# Nanobody design against a pyridoxamine 5'-phosphate oxidase family protein

The target was a pyridoxamine 5'-phosphate oxidase family protein from Propioniciclava, or possibly one domain of it.

Target sequence: MIPGYFVTIDADECLRLLGEGTIGRVAWVSSRGLQVLPVSYTLVGDAVVFTVAEGTILGELSRPTKVAFEVDDLDTQTATGWSVLAQGETTPFAGDKEALKSLPWVPGHQDIPIAVELSFLAGRSVSAESD

Starting nanobody, numbered sequentially like the target: QVQLQESGGGLVQAGGSLRLSCAASGTTISIARSGWYRQAPGKEREFVATILSTGFPLYADSVKGRFTISRDNAKNTVYLQMNSLKPEDTAVYYCAVLELTVSGEKYWGQGTQVTVSS

Computed backbone of the complex, before any changes:
Amino acid sequence: MIPGYFVTIDADECLRLLGEGTIGRVAWVSSRGLQVLPVSYTLVGDAVVFTVAEGTILGELSRPTKVAFEVDDLDTQTATGWSVLAQGETTPFAGDKEALKSLPWVPGHQDIPIAVELSFLAGRSVSAESD
Amino acid sequence: QVQLQESGGGLVQAGGSLRLSCAASGTTISIARSGWYRQAPGKEREFVATILSTGFPLYADSVKGRFTISRDNAKNTVYLQMNSLKPEDTAVYYCAVLELTVSGEKYWGQGTQVTVSS
Repeated sequence: MIPGYFVTIDADECLRLLGEGTIGRVAWVSSRGLQVLPVSYTLVGDAVVFTVAEGTILGELSRPTKVAFEVDDLDTQTATGWSVLAQGETTPFAGDKEALKSLPWVPGHQDIPIAVELSFLAGRSVSAESD
Repeated sequence: QVQLQESGGGLVQAGGSLRLSCAASGTTISIARSGWYRQAPGKEREFVATILSTGFPLYADSVKGRFTISRDNAKNTVYLQMNSLKPEDTAVYYCAVLELTVSGEKYWGQGTQVTVSS
């Protein structure tokens, strides 16, 4: 196994990586305890946007909720990659629906687009030992 | 058309302070992402600070605790307060504004020189 090290990723790079990602994990204190669930997302401006379905645990996020959002790309073969943690509060997405066309599965009638307005970003990378 | 007019650069002794201003016209900074970048001779342009459209500030580790980004929406102006300046902060500082619409673009100022003498 090649030795590696952690490097902090600055906010500009965190925003870029969030903009390239497609799947993340949303975490919040739900009515049924602490939840962490994967969602497909897109970055619209400074907001993480994904859809939730009414009647599911994710549906709770249609009301203003403090959340953490995590995206990563970790290669287990090389033990390298990066992770980004974002935090913010959910709000109904009011932007241009064209921005949401990359999201899977949602020509739907029941899915509600949710925006997380970011108020915190932190990231780190794991690199193999090299220059 | 969008124009960014930077001011406030100059020569300052190590440990001193400067306040940079970036007055924007042709775009509305209260709904944009605004920031400061810098480029020292022979180096790549690097991120310094950004203020999200929500008003939340983010900083590079090298300036955290010493620099403060802010904005005045009524004056459509973004600021960078630079305290405890070090010779390593010497660079041309650029204002940048990213419009957060589907067709939005990123705009750059022409830069203002900051020189910190030891």

All structures and binding outcomes described here were computed, and none was measured in an experiment.

## CDR3 and CDR2 against the target's G45, A11 and L121

Trial 1 made the substitution L100->K in the binder's CDR3, where the leucine packed against G45 in a target loop. The variant ranked lower than the baseline, meaning the best design so far, which here was the starting nanobody. It could not be placed on the target with confidence, so its contacts are unknown. A glycine offers only backbone to rest against, and leucine probably covered that surface better than a flexible, charged lysine could.

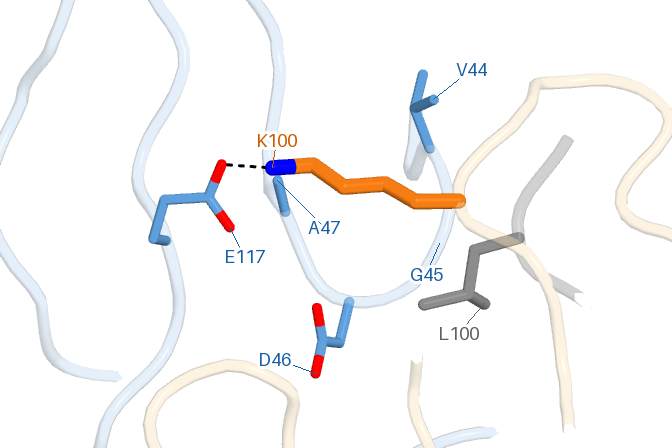
L100->K near target V44, G45 and D46, with the old side chain in gray, the new one in orange and target residues in blue. Throughout, dashed lines are the polar contacts of just the one model drawn; only those that persist from model to model count as bonds in the text.

Trial 2 tested L58->I in CDR2. The leucine lay against the target's helical A11 and strand residue L121. Isoleucine came out behind in the prediction and gave no reliable pose. The two side chains have the same size and similar hydrophobicity, which points to shape as the cause: isoleucine branches nearer the backbone and may have fitted these neighbors less well.

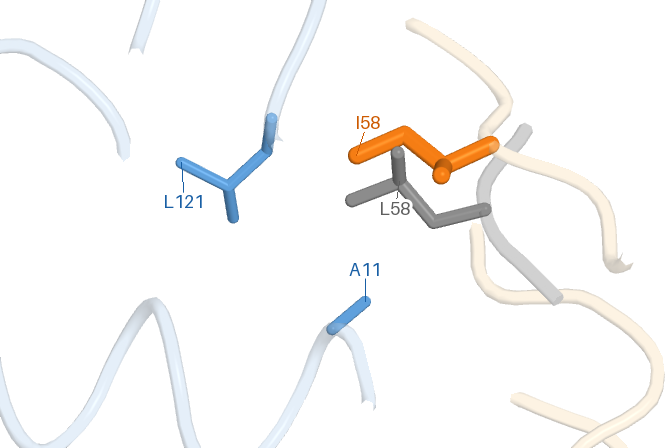
L58->I beside target A11 and L121.

## CDR1 and CDR2 around the target's L15, D46 and E117 to F120

Trial 3 combined L52->I + T54->S, both in CDR2. The binder's L52 was packed against target L15, D46 and L118, while T54 only grazed E117 and L118. The pair was predicted to be deleterious, and its binding mode was uncertain. One substitution moved a branch point in a packed side chain and the other removed a methyl group, but their effects could not be separated.

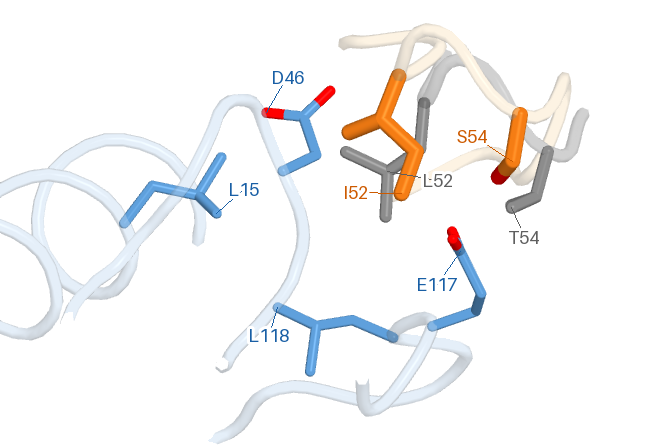
L52->I + T54->S with target L15, D46, E117 and L118.

In trial 4, R33->G removed a CDR1 side chain that lay against target L15, hydrogen-bonded to the backbone of G45 and formed a salt bridge with D46. This design ranked lower, with no dependable placement on the target. Glycine can supply neither the arginine's packing nor its charge, and it may also have loosened the binder's backbone.

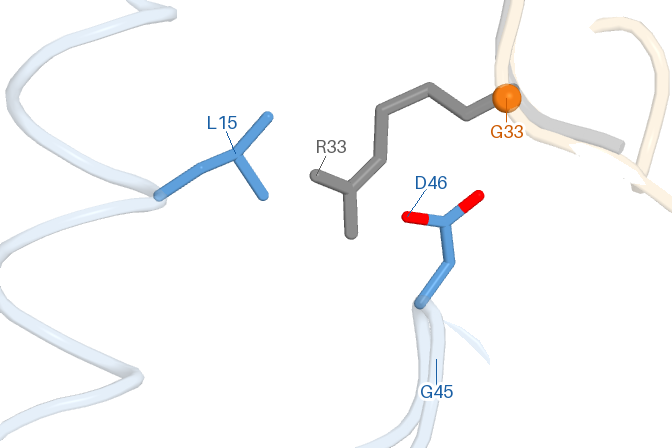
R33->G, overlaid on the earlier design's pose, near target L15, G45 and D46.

Trial 5 paired L52->I + F56->I. L52 touched target L15, D46 and L118, and F56, further along CDR2, rested on S119. The prediction put this variant behind the baseline and did not settle on a pose. Both positions stayed hydrophobic, so altered shape or size was a plausible cause, though neither substitution could be singled out.

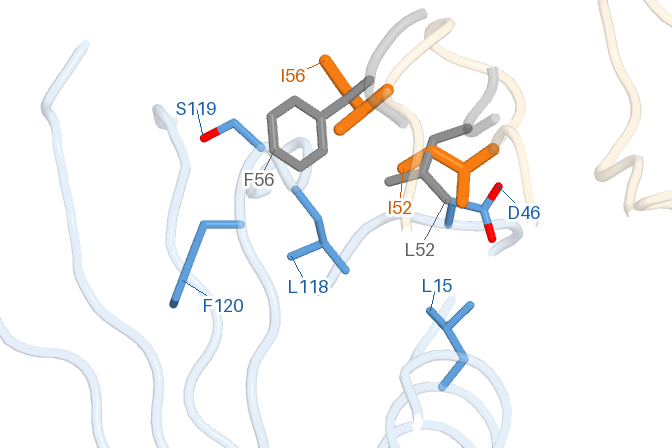
L52->I + F56->I with target L15, D46, L118, S119 and F120.

Trial 6 made T54->N alone, replacing the threonine that brushed target E117 and L118. It was predicted to be beneficial and became the baseline. The new asparagine formed a hydrogen bond to the backbone of L118. Its amide extends further than a threonine hydroxyl, which probably let it reach a polar group on the target strand and turn a marginal contact into a specific one.

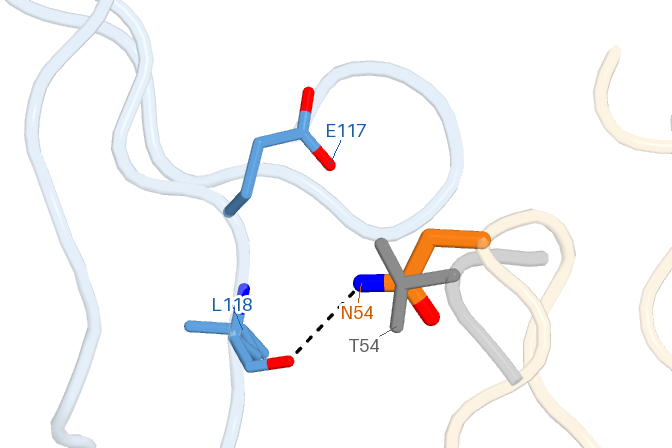
T54->N next to target E117 and L118.

Trial 7 added L52->D + F56->Y to the design carrying N54. In that baseline, L52 packed against target L15 and D46, and F56 against S119. The variant ranked far lower and had no trustworthy pose. Aspartate would have put a negative charge next to both a leucine and another aspartate, a poor match on general chemical grounds. The tyrosine's added hydroxyl could also have contributed.

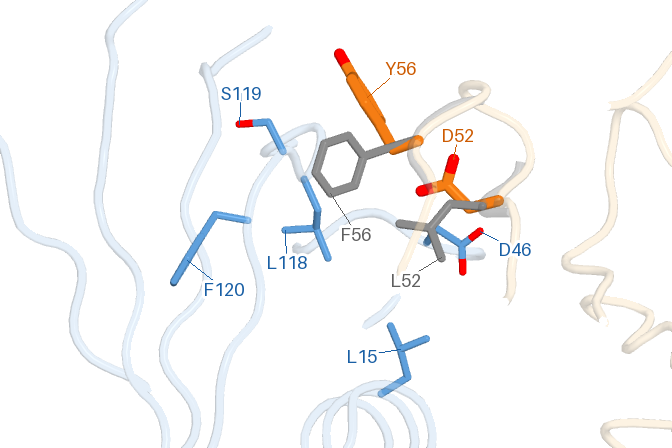
L52->D + F56->Y, overlaid on the earlier design's pose, with target L15, D46, L118, S119 and F120.

Trial 8 examined S53->R in CDR2. The serine hydrogen-bonded to target D46 through both its backbone and its side chain. Arginine came out behind in the prediction. It kept the backbone bond and formed a salt bridge with target E117, while the binder's R33 picked up a bond to the G45 backbone, but the side-chain bond from position 53 to D46 was gone. That short, local bond may have been worth more than a salt bridge at the end of a long, mobile side chain.

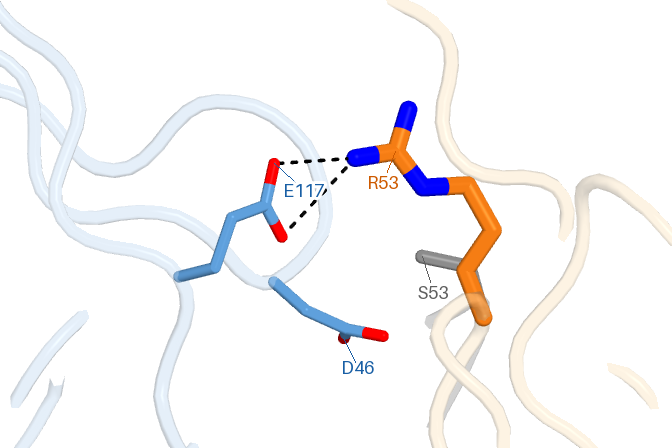
S53->R with target D46 and E117.

Trial 9 joined L52->I + V102->R. L52 lay against target L15 and D46, whereas V102 in CDR3 had no consistent contact with the target. Together the substitutions ranked higher, and both were carried into the baseline.

I52 touched the same residues as the leucine had, and R102 made only a glancing contact with target E98. These contacts did little to explain the gain. A subtly different fit at 52 or the attraction of arginine to an acidic surface might have helped, but neither substitution was tested alone. The result did show that I52 could be accommodated, although it had been part of lower-ranking pairs in trials 3 and 5.

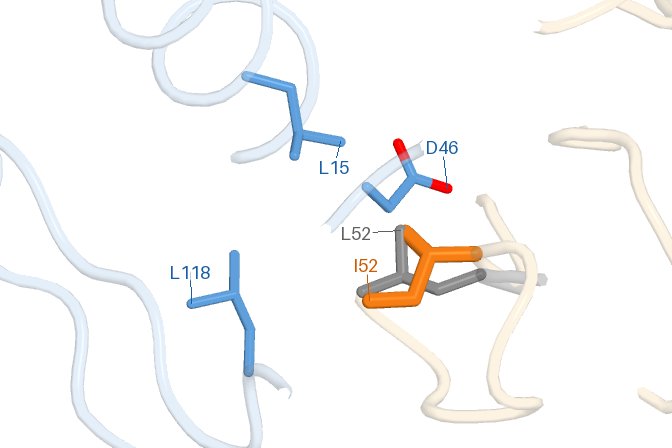
The L52->I substitution with target L15, D46 and L118.

Trial 10 repeated R33->G on the updated baseline, where the arginine packed against target L15 and paired with D46. This time the design fell far behind in the prediction, again without a credible pose. The substitutions gathered in CDR2 and CDR3 had apparently not made the arginine dispensable.

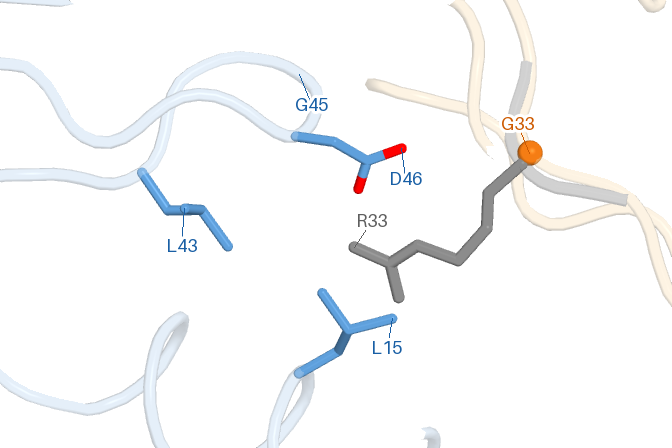
R33->G, overlaid on the earlier design's pose, among target L15, L43, G45 and D46.

In trial 11, I52->R replaced the side chain lying against target L15 and D46. The substitution was predicted to be strongly deleterious, and the complex could not be modelled with confidence. A positive charge near D46 might look attractive, but the binder's R33 already paired with that residue. Another arginine probably crowded the site and gave up compact hydrophobic packing against L15.

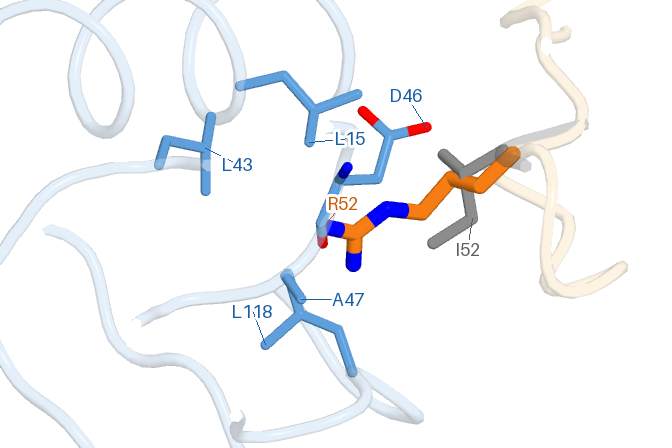
I52->R, overlaid on the earlier design's pose, near target L15, L43, D46 and L118.

Trial 12 took F56->Y by itself. The phenylalanine now contacted target S119 and F120. Tyrosine ranked far lower. It kept those contacts and added a hydrogen bond to the backbone of S119, but the binder's I52 lost its packing against target L15. Accommodating the hydroxyl may have shifted CDR2, at a cost greater than the new bond repaid. The result also meant that the aspartate need not have been solely responsible for the drop in trial 7.

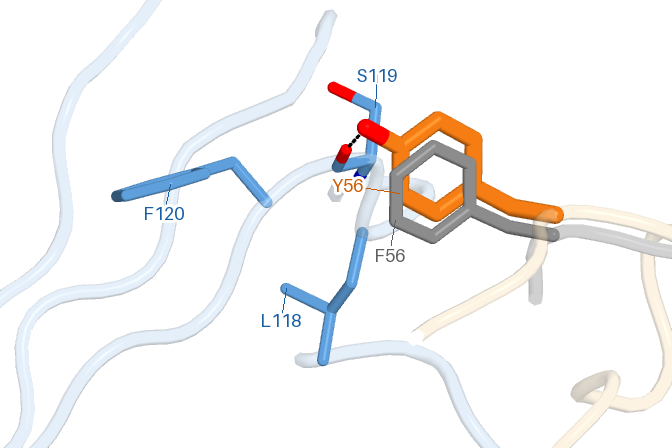
F56->Y beside target L118, S119 and F120.

Trial 13 made the reversion N54->T. In this baseline the asparagine hydrogen-bonded to target E117 as well as to the L118 backbone. Restoring threonine put the design far behind in the prediction and left its pose unresolved. This agreed with trial 6 and supported the inference that position 54 needed the reach and bonding geometry of the amide.

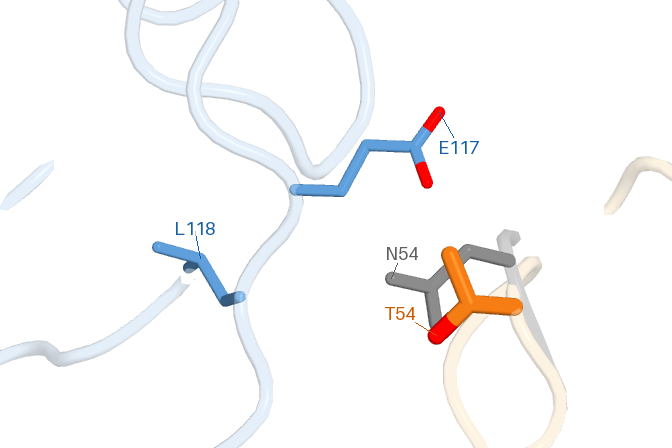
N54->T with target E117 and L118.

Trial 14 tried F56->L at the position resting on target S119 and F120. The variant came out far ahead in the prediction and was adopted as the baseline. L56 packed against L118 and S119, giving up the F120 contact, and the binder's I52 gained contact with L118 as well. The smaller, nonaromatic side chain probably let CDR2 settle more closely around the target's L118. Isoleucine at 56 had been part of a lower-ranking pair in trial 5, but the accompanying substitution and different baseline prevented a direct comparison.

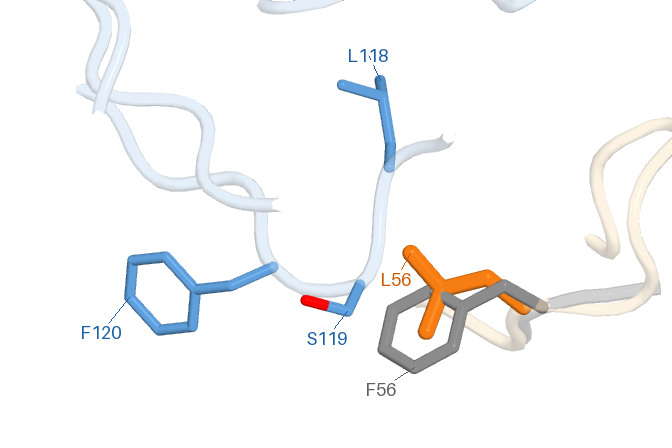
F56->L beside target L118, S119 and F120.

Trial 15 introduced R33->N, where the arginine still lay against target L15 and formed its salt bridge with D46. The design ranked far lower, and no convincing pose emerged. Asparagine can form hydrogen bonds, but it is short and uncharged. Taken with the glycine trials, this suggested that the site depended on arginine's length, its positive charge or both.

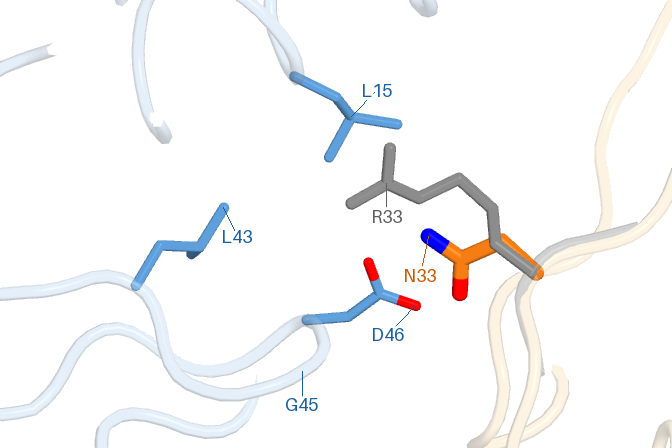
R33->N, overlaid on the earlier design's pose, among target L15, L43, G45 and D46.

Trial 16 made L56->S, exchanging the leucine that packed against target L118 and S119. A strongly deleterious effect was predicted, and the binder's placement became uncertain. Serine was probably too small and polar to cover L118. The advantage of leucine over phenylalanine therefore seemed to come from a suitable hydrophobic shape, with a limit to how much bulk could be removed.

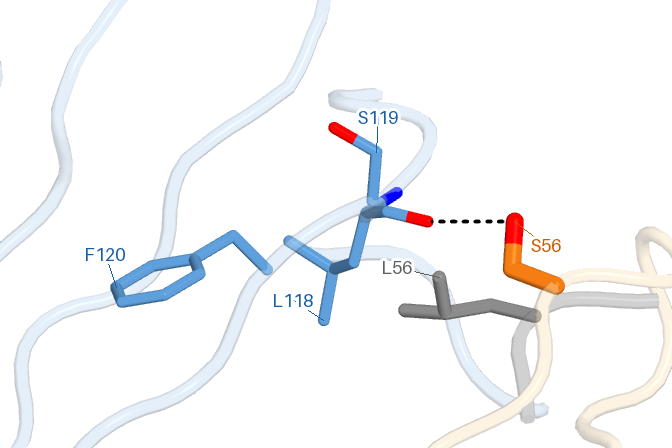
L56->S, overlaid on the earlier design's pose, beside target L118, S119 and F120.

Trial 17 tested I52->H, with the isoleucine now touching target L15, D46 and L118. Histidine finished far behind the baseline in the prediction and yielded no reliable pose. Its flat, polar ring was likely a poor fit against the target's leucines, consistent with the results for the charged side chains tried there.

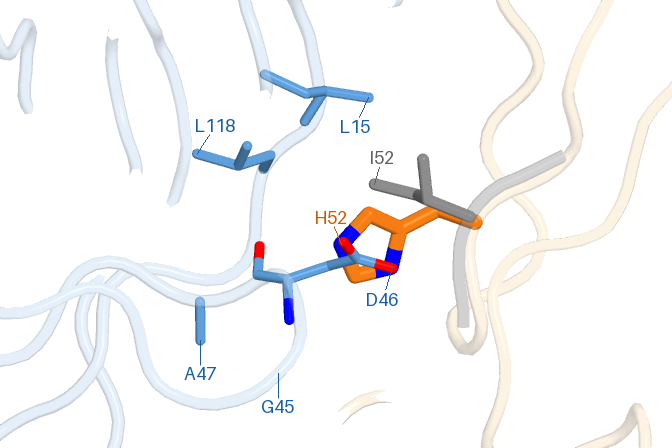
I52->H, overlaid on the earlier design's pose, near target L15, G45, D46 and L118.

## The assembled interface

The best design overall came from trial 14 and carried L52->I + T54->N + F56->L + V102->R. It ranked far higher than the starting nanobody, and its interface was predicted with confidence.

Final sequence: QVQLQESGGGLVQAGGSLRLSCAASGTTISIARSGWYRQAPGKEREFVATIISNGLPLYADSVKGRFTISRDNAKNTVYLQMNSLKPEDTAVYYCAVLELTRSGEKYWGQGTQVTVSS

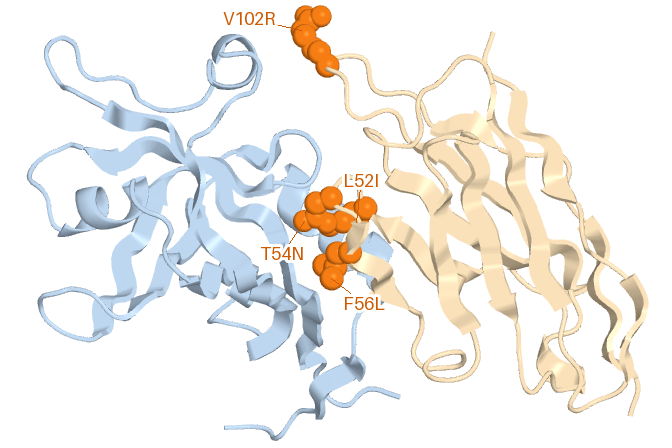
The whole final complex, with the target in pale blue, the binder in pale orange and side chains that differ from the start as orange spheres.

## What the predictions favor on this target

The predictions favor medium-sized aliphatic side chains against the target's L15 and L118, supplied by the binder's I52 and L56. Leucine was also accommodated at 52, and the gain with isoleucine could not be separated from that of R102, which had no steady contact in the final model. Leucine was preferred to isoleucine at binder position 58, against target A11 and L121, and to lysine at 100, against G45.

The favored polar contacts center on target D46 and the L118 backbone. The binder's R33 paired with D46 while packing on L15, S53 hydrogen-bonded to D46, and N54 reached the L118 backbone. The framework residues Y37 and F47 covered target D10 to D12, with Y37 hydrogen-bonding to D12. They were never substituted, so their tolerance for change is unknown.

The predictions argue against shortening R33, placing charged or polar residues at 52, enlarging S53 to arginine or returning to threonine at 54. At 56, they disfavor both aromatic rings and the small, polar serine relative to leucine. A new hydrogen bond or salt bridge was not enough to improve a design: R53 and Y56 each made one, and each ranked lower while losing an existing contact with D46 or L15.